Engineer: The site on this target poses a mixed problem. Greasy side chains sit on helices and a strand, with acids and bases close around them. A binder has to bury oil against oil without stranding a charge, and still answer the charges at the rim. The target is a DUF370 domain-containing protein from a Bacillota bacterium, possibly one domain of it.

Target: MFLHLGGSTIIPAEEVIMILDLKSARQSKITMELISLLEAEGMIAEASPGVHKSLTITDDKAYLSPISSVTLKNRLHFWLGSEKEG

Starting antibody Fv, VH and VL: VH: EVQLVESGGGLVQPGRSLRLSCTTSGFILGYFEISWFRQAPGKGLEWVGFIRSKKRGGTAEYAAFVKGRFTISRDDSRSIAYLQMTSLKPEDTAVYYCSRLDLVFYAFLYWGQGTLVTVSS VL: DILMTQTPLSLSVTPGQPASISCKSSQSLLNSNGTNILYWYLQKPGQSPQLLIYEGSDRFSGVPERFSGSGSGTDFTLKIRRVEAEDVGVYYCMQLYQNPPTFGQGTKVEIK

Analyst: Numbering runs straight along each chain as shown. The structures, like the verdicts on binding, are computed; nothing here comes from an experiment.

Engineer: The first step pairs VH R56F, in CDR-H2, with VL Y54R, at the framework edge. What do the old residues do?

Analyst: R56 only grazes the target's P49, while Y54 lies against the target's R26. Together the mutations leave predicted affinity about where it was, so the starting design remains the incumbent. F56 now rests on E46, S48 and P49, but R54 puts a second positive charge beside R26. A gain and a cost may be cancelling.

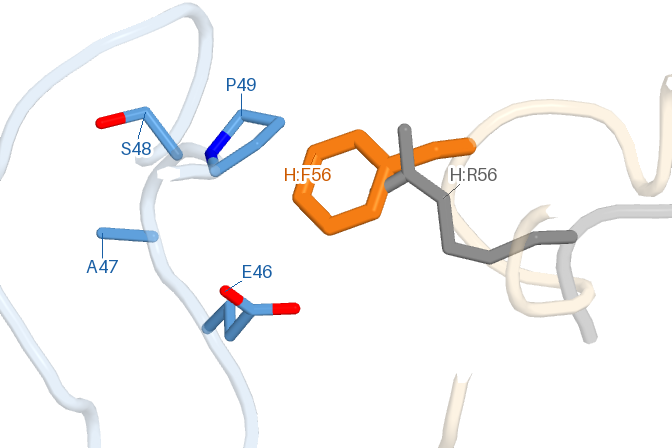
VH R56F, with the target's E46, A47, S48 and P49. Each close-up shows one of several predicted models, with close polar atoms joined by dashes; only those that persist from model to model count as bonds in the text.

Engineer: Next is VH Y31W in CDR-H1, with VL Y54V.

Analyst: Y31 packs on the target's E41 and G42, and Y54 again covers R26. The pair is a poorer predicted binder and is dropped. W31 shifts to A40 and G42, while V54 hardly reaches R26. VH R100 also loses its salt bridge with E39. Losing aromatic cover and a charge pair plausibly explains the drop, though the two mutations can't be separated.

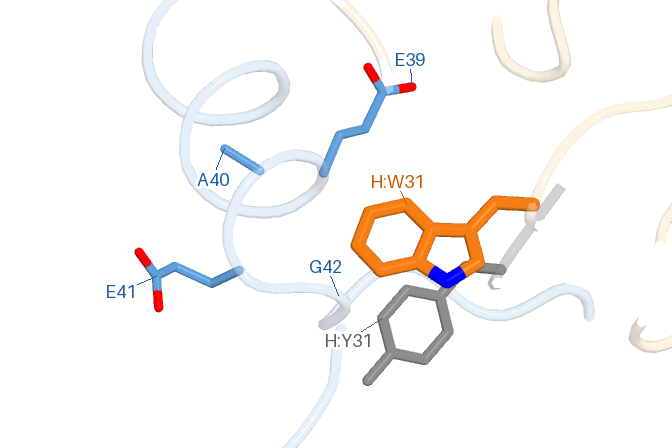
VH Y31W, with the target's E39, A40, E41 and G42.

Engineer: Y31W returns, this time with VL N33Q in CDR-L1.

Analyst: N33 hydrogen-bonds through its side chain to the backbone of V51 and P66, and lies along K53, which its own backbone also bonds. This step is expected to enhance affinity, and the double mutant becomes the incumbent. The contacts don't say why: Q33 keeps only the K53 contacts and W31 touches just G42. One possible help is VH L103, which now also packs on L64, grease on grease.

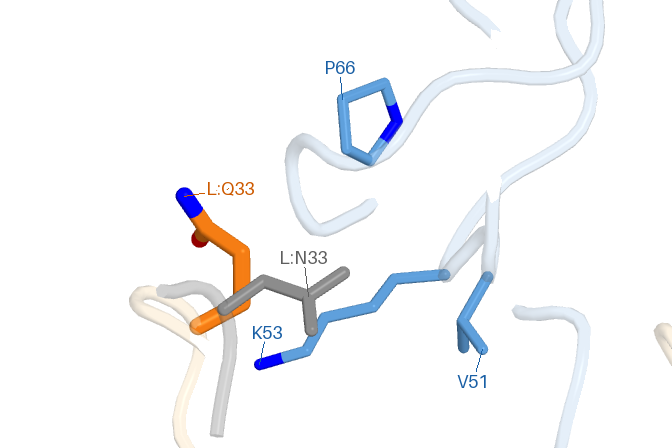
VL N33Q, with the target's V51, K53 and P66.

Engineer: On that incumbent, VH I28V in CDR-H1 and VH L103W in CDR-H3.

Analyst: I28 barely meets A40. L103 packs on E46 and L64. No real change in affinity is predicted, so the incumbent stays. W103 spreads over I44 and A45 as well as E46 and L64, and V28 touches G42. Against that, VL I37 loses V51 and VL D58 loses its salt bridge with K23, which may offset the broader packing.

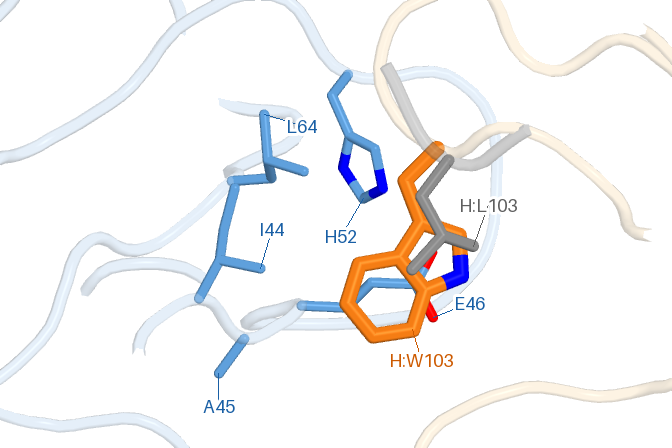
VH L103W, with the target's I44, A45, E46, H52 and L64.

Engineer: Then VH F32Y, in CDR-H1, and VL E55D, in CDR-L2.

Analyst: F32 packs on the target's E39, and E55 forms a salt bridge with R26. The prediction is a draw, and neither mutation is kept. Y32 still packs on E39 and adds a hydrogen bond to it. D55, one carbon shorter, scarcely touches R26. A polar gain on one side may be paying for a lost charge pair on the other.

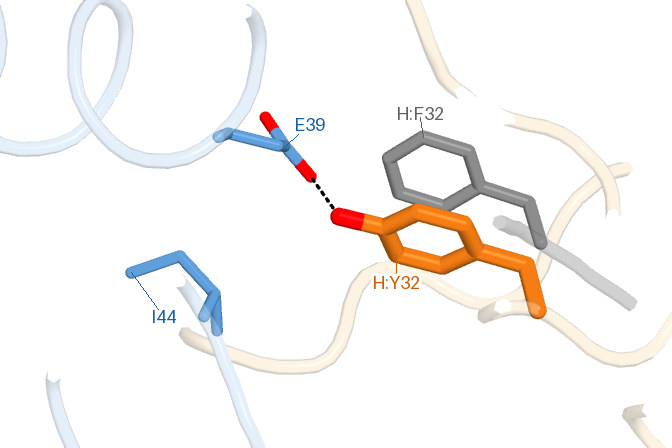
VH F32Y, with the target's E39 and I44.

Engineer: VH L103Y with VL T35N, the latter in CDR-L1?

Analyst: L103 covers E46 and L64, while T35 makes only faint contact with V51 and K53. The combination is expected to reduce affinity sharply, so it goes no further. Yet Y103 still packs on E46 and L64, and its backbone gains a hydrogen bond to H52. N35 remains marginal. The visible contacts don't account for so large a loss.

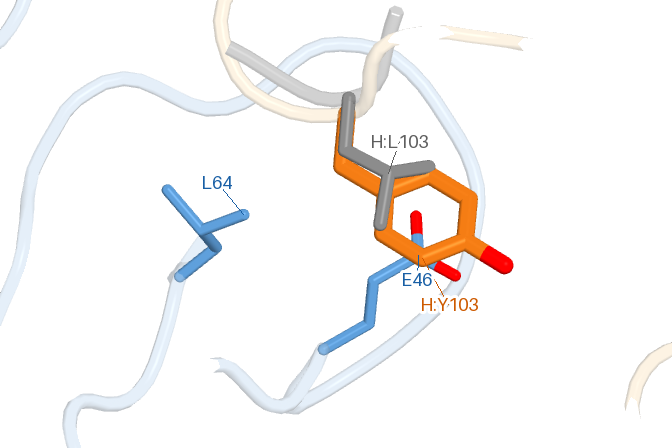
VH L103Y, with the target's E46 and L64.

Engineer: Now VH I28T and VL I37L, in CDR-L1.

Analyst: I28 sits lightly by A40, and I37 packs on V51. The outcome is a poorer predicted binder, and the incumbent holds. L37 keeps its V51 contact, and T28 has only a weak brush with E39. Swapping a greasy side chain for a polar one at position 28 could contribute, but the contacts are too similar to settle it.

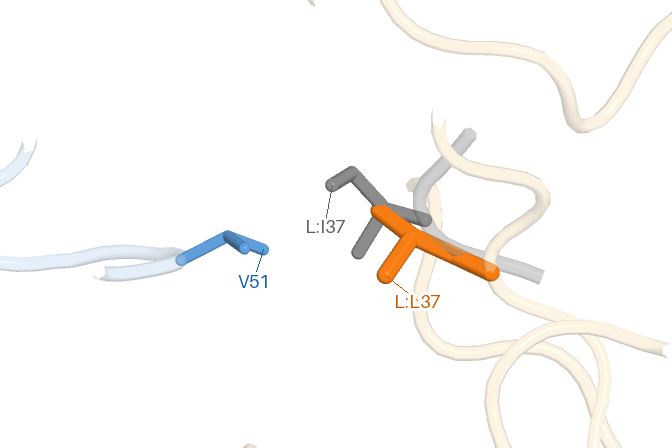
VL I37L, with the target's V51.

Engineer: Two CDR-H3 mutations together: VH L103S and VH F105D.

Analyst: L103 packs on E46 and L64; F105 packs on R26 and M32. Predicted affinity falls heavily, and both are rejected. The model can't place this variant with confidence, so there are no new contacts to trust. A likely reason is that two greasy side chains are lost at once, one to a small polar residue and one to an acid.

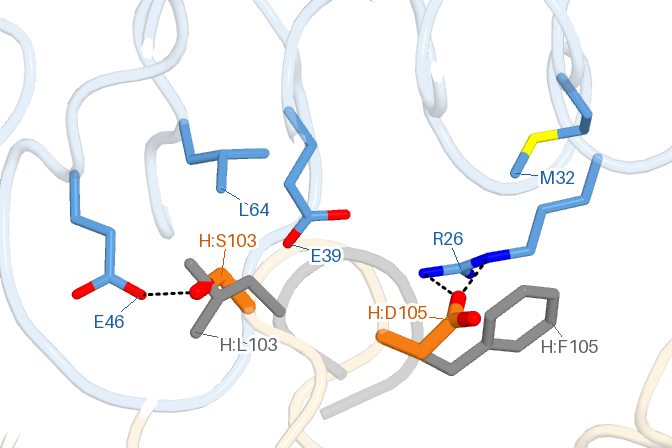
VH L103S and F105D, with the target's R26, M32, E39, E46 and L64.

Engineer: A set of four, all in VH: W31Y, R52Q, L103R and V104L.

Analyst: W31 packs on G42, R52 in CDR-H2 has no steady contact, and L103 covers E46 and L64. V104 packs on M32, with its backbone bonded to R26. The set is a poorer predicted binder, so none of it carries forward. R103 gains a salt bridge with E39 but gives up L64. L104 reaches further, to I35 and L64, and Y31 stays on G42. Trading grease for charge at 103 may be the cost, but four mutations moved together.

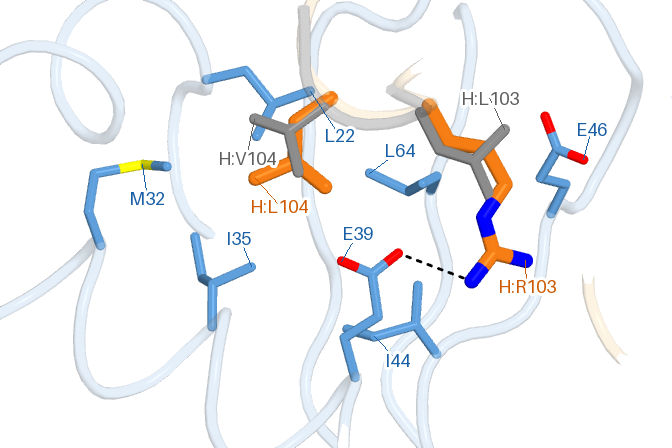
VH V104L and L103R, with the target's L22, M32, I35, E39, I44, E46 and L64.

Engineer: VH K55R in CDR-H2, plus VL N31M in CDR-L1.

Analyst: K55 sits near the target's K61, positive beside positive, and N31 barely meets V51. A large loss of affinity is predicted, and the incumbent is unchanged. R55 keeps the same unfavorable charge near K61, and M31 touches V51 no more firmly than before. Nothing in the contacts explains the size of the drop.

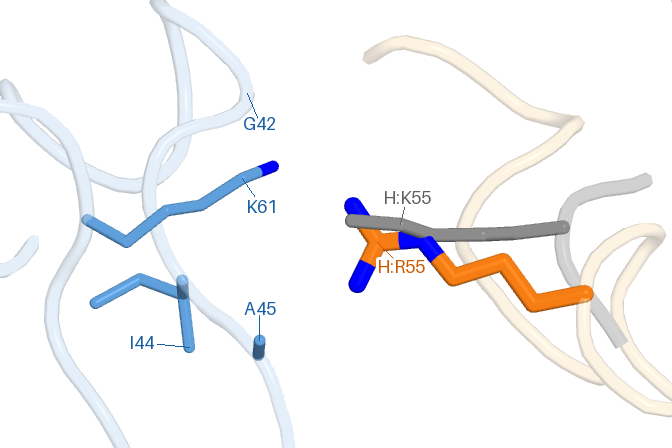
VH K55R, with the target's G42, I44, A45 and K61.

Engineer: F105D comes back, with VH W31Y beside it.

Analyst: F105 covers R26 and M32, and W31 lies on G42. This pair too is expected to reduce affinity, and it is set aside. Here D105 is placed, and it forms a salt bridge with R26, while Y31 recovers E41 as well as G42. But the packing on M32 goes, and R100 lets go of E39. The new charge pair probably doesn't repay the lost greasy contact.

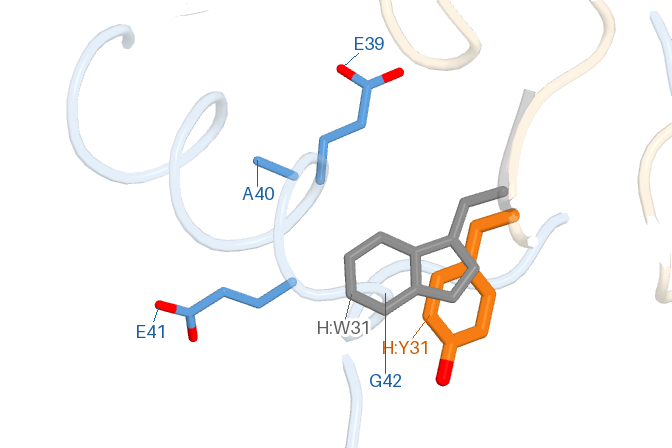
VH W31Y, with the target's E39, A40, E41 and G42.

Engineer: VH W31D, with L103W tried again.

Analyst: W31 has only G42 to pack on, and L103 has E46 and L64. The pair is a better predicted binder and becomes the new incumbent. W103 again spreads over I44, A45, E46 and L64, and neighboring V104 adds L22, R26 and I35. D31 hardly touches G42. The wider greasy surface is a plausible source of the gain, but L103W beside I28V brought none, so W31D may matter too.

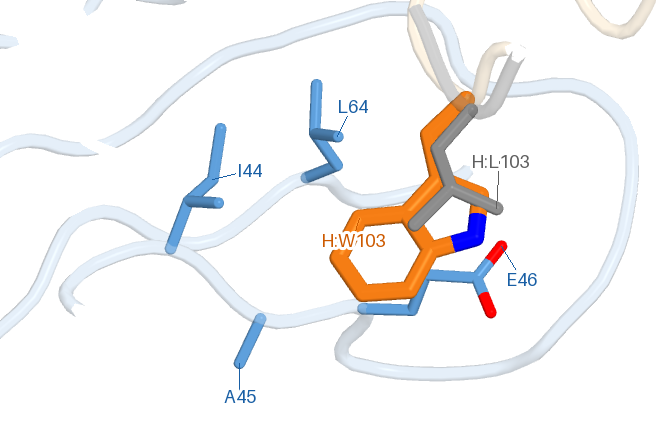
VH L103W, with the target's I44, A45, E46 and L64.

Engineer: Four more in VH: G30S and F32Y in CDR-H1, F108L and Y110H in CDR-H3.

Analyst: Only F32 has a steady target contact, packing on E39. Affinity is expected to improve, and all four join the incumbent. Y32 now hydrogen-bonds to E39, while S30, L108 and H110 still touch nothing steadily. A polar partner for an acid is the visible gain, but the other three could act through the shape of the loops.

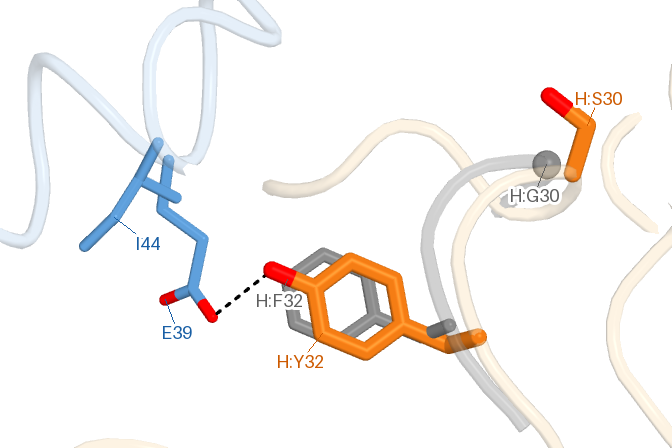
VH F32Y and G30S, with the target's E39 and I44.

Engineer: On the light chain, Y54D and E55M.

Analyst: Y54 packs on R26, and E55 forms a salt bridge with the same arginine. The prediction is a much poorer binder, and the incumbent stands. D54 takes over the salt bridge and M55 moves onto V51, yet VH Y32 loses its hydrogen bond to E39. The acid has in effect changed places, at the price of the aromatic cover. That may hurt, though it hardly explains the scale.

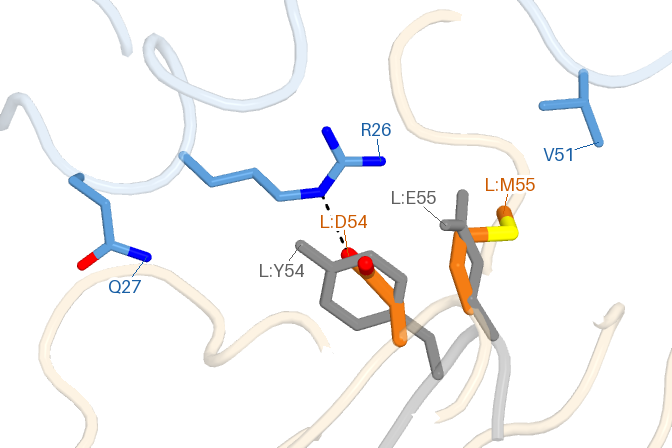
VL E55M and Y54D, with the target's R26, Q27 and V51.

Engineer: VH R100Y in CDR-H3, with VL E55I.

Analyst: Each old residue holds a salt bridge: R100 with E39, E55 with R26. Losing both makes a poorer predicted binder, so neither mutation is adopted. Y100 keeps a hydrogen bond to E39, and I55 packs on V51. The likely reason is that neither replacement carries a charge to answer the target's.

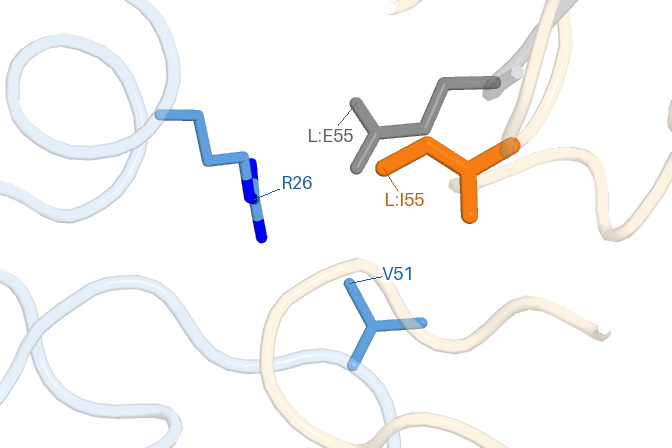
VL E55I, with the target's R26 and V51.

Engineer: VH Y32F, W103L and V104I, together with VL Q33N.

Analyst: Y32 hydrogen-bonds to E39, and W103 covers I44, A45, E46 and L64. V104 packs on L22, M32, I35 and L64. Q33 is loosely placed near V51, K53 and P66. The group is expected to reduce affinity, and the incumbent is kept. F32 only packs on E39, L103 loses I44 and A45, and I104 loses L22, though N33 packs on K53. Less greasy contact and a missing hydrogen bond fit the result, without saying which counts most.

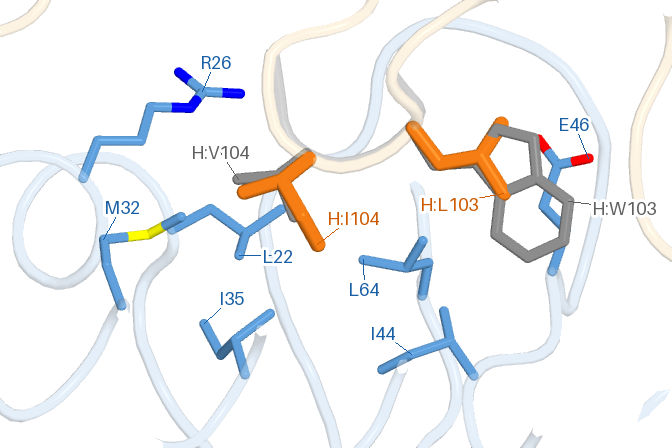
VH V104I and W103L, with the target's L22, R26, M32, I35, I44, E46 and L64.

Engineer: And VH R56W with V104D?

Analyst: R56 packs on P49, and V104 sits among L22, M32, I35 and L64. Predicted affinity drops severely, and the incumbent survives. No trustworthy placement emerges for either new side chain. An acid facing four greasy residues is the probable trouble, though R56W isn't tested apart from it.

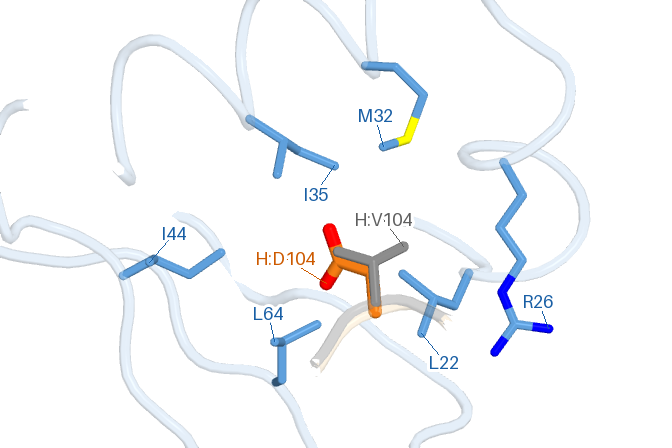
VH V104D, laid onto the earlier design's pose, with the target's L22, R26, M32, I35, I44 and L64.

Engineer: Which design stands at the end?

Analyst: The one set by the step that brought in F32Y. It carries G30S, Y31D, F32Y, L103W, F108L and Y110H in VH, and N33Q in VL. It is a far better predicted binder than the start, with a confidently modelled interface.

Final design, VH and VL: VH: EVQLVESGGGLVQPGRSLRLSCTTSGFILSDYEISWFRQAPGKGLEWVGFIRSKKRGGTAEYAAFVKGRFTISRDDSRSIAYLQMTSLKPEDTAVYYCSRLDWVFYALLHWGQGTLVTVSS VL: DILMTQTPLSLSVTPGQPASISCKSSQSLLNSQGTNILYWYLQKPGQSPQLLIYEGSDRFSGVPERFSGSGSGTDFTLKIRRVEAEDVGVYYCMQLYQNPPTFGQGTKVEIK

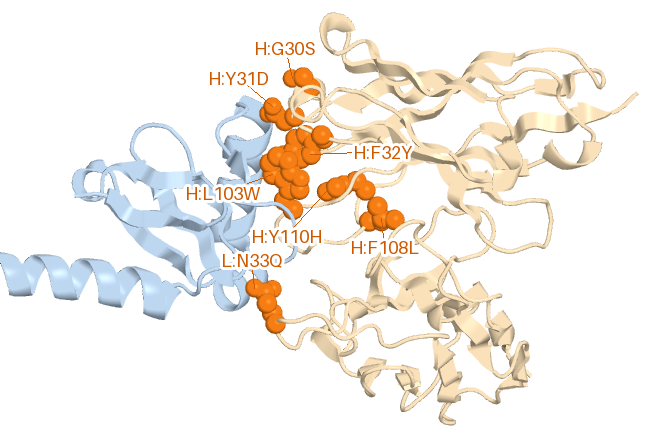
The whole final complex, target pale blue and binder pale orange, with the side chains that differ from the start as orange spheres.

Engineer: So what does this target want from a binder?

Analyst: The predictions favor a greasy, aromatic CDR-H3 core. V104 faces L22, M32, I35 and L64. An acid there goes with a severe loss, and the larger L and I appear only in losing groups. At 103, W gives the broadest cover and sits in the best design; Y, S and R all come with losses, each alongside other mutations. F105 should stay aromatic over R26 and M32, since D loses both times, even when it pairs with R26.

Engineer: And the charges around it?

Analyst: Match them at the rim. VH R100 answers E39, and Y32 adds a hydrogen bond to it. VL E55 answers R26: M and I there accompany losses, while the shorter D breaks even beside F32Y. VL Y54 covers R26 too; V and D come with losses, though R is neutral in its one trial.

Engineer: Where is the advice weakest?

Analyst: At VH 31, where W and D both appear in gains, and at VL 33, where Q came in beside Y31W. VH K55 sits near K61 without an obvious benefit, yet K55R came with a large, unexplained loss. Most mutations traveled in company, so these are leanings to test one at a time.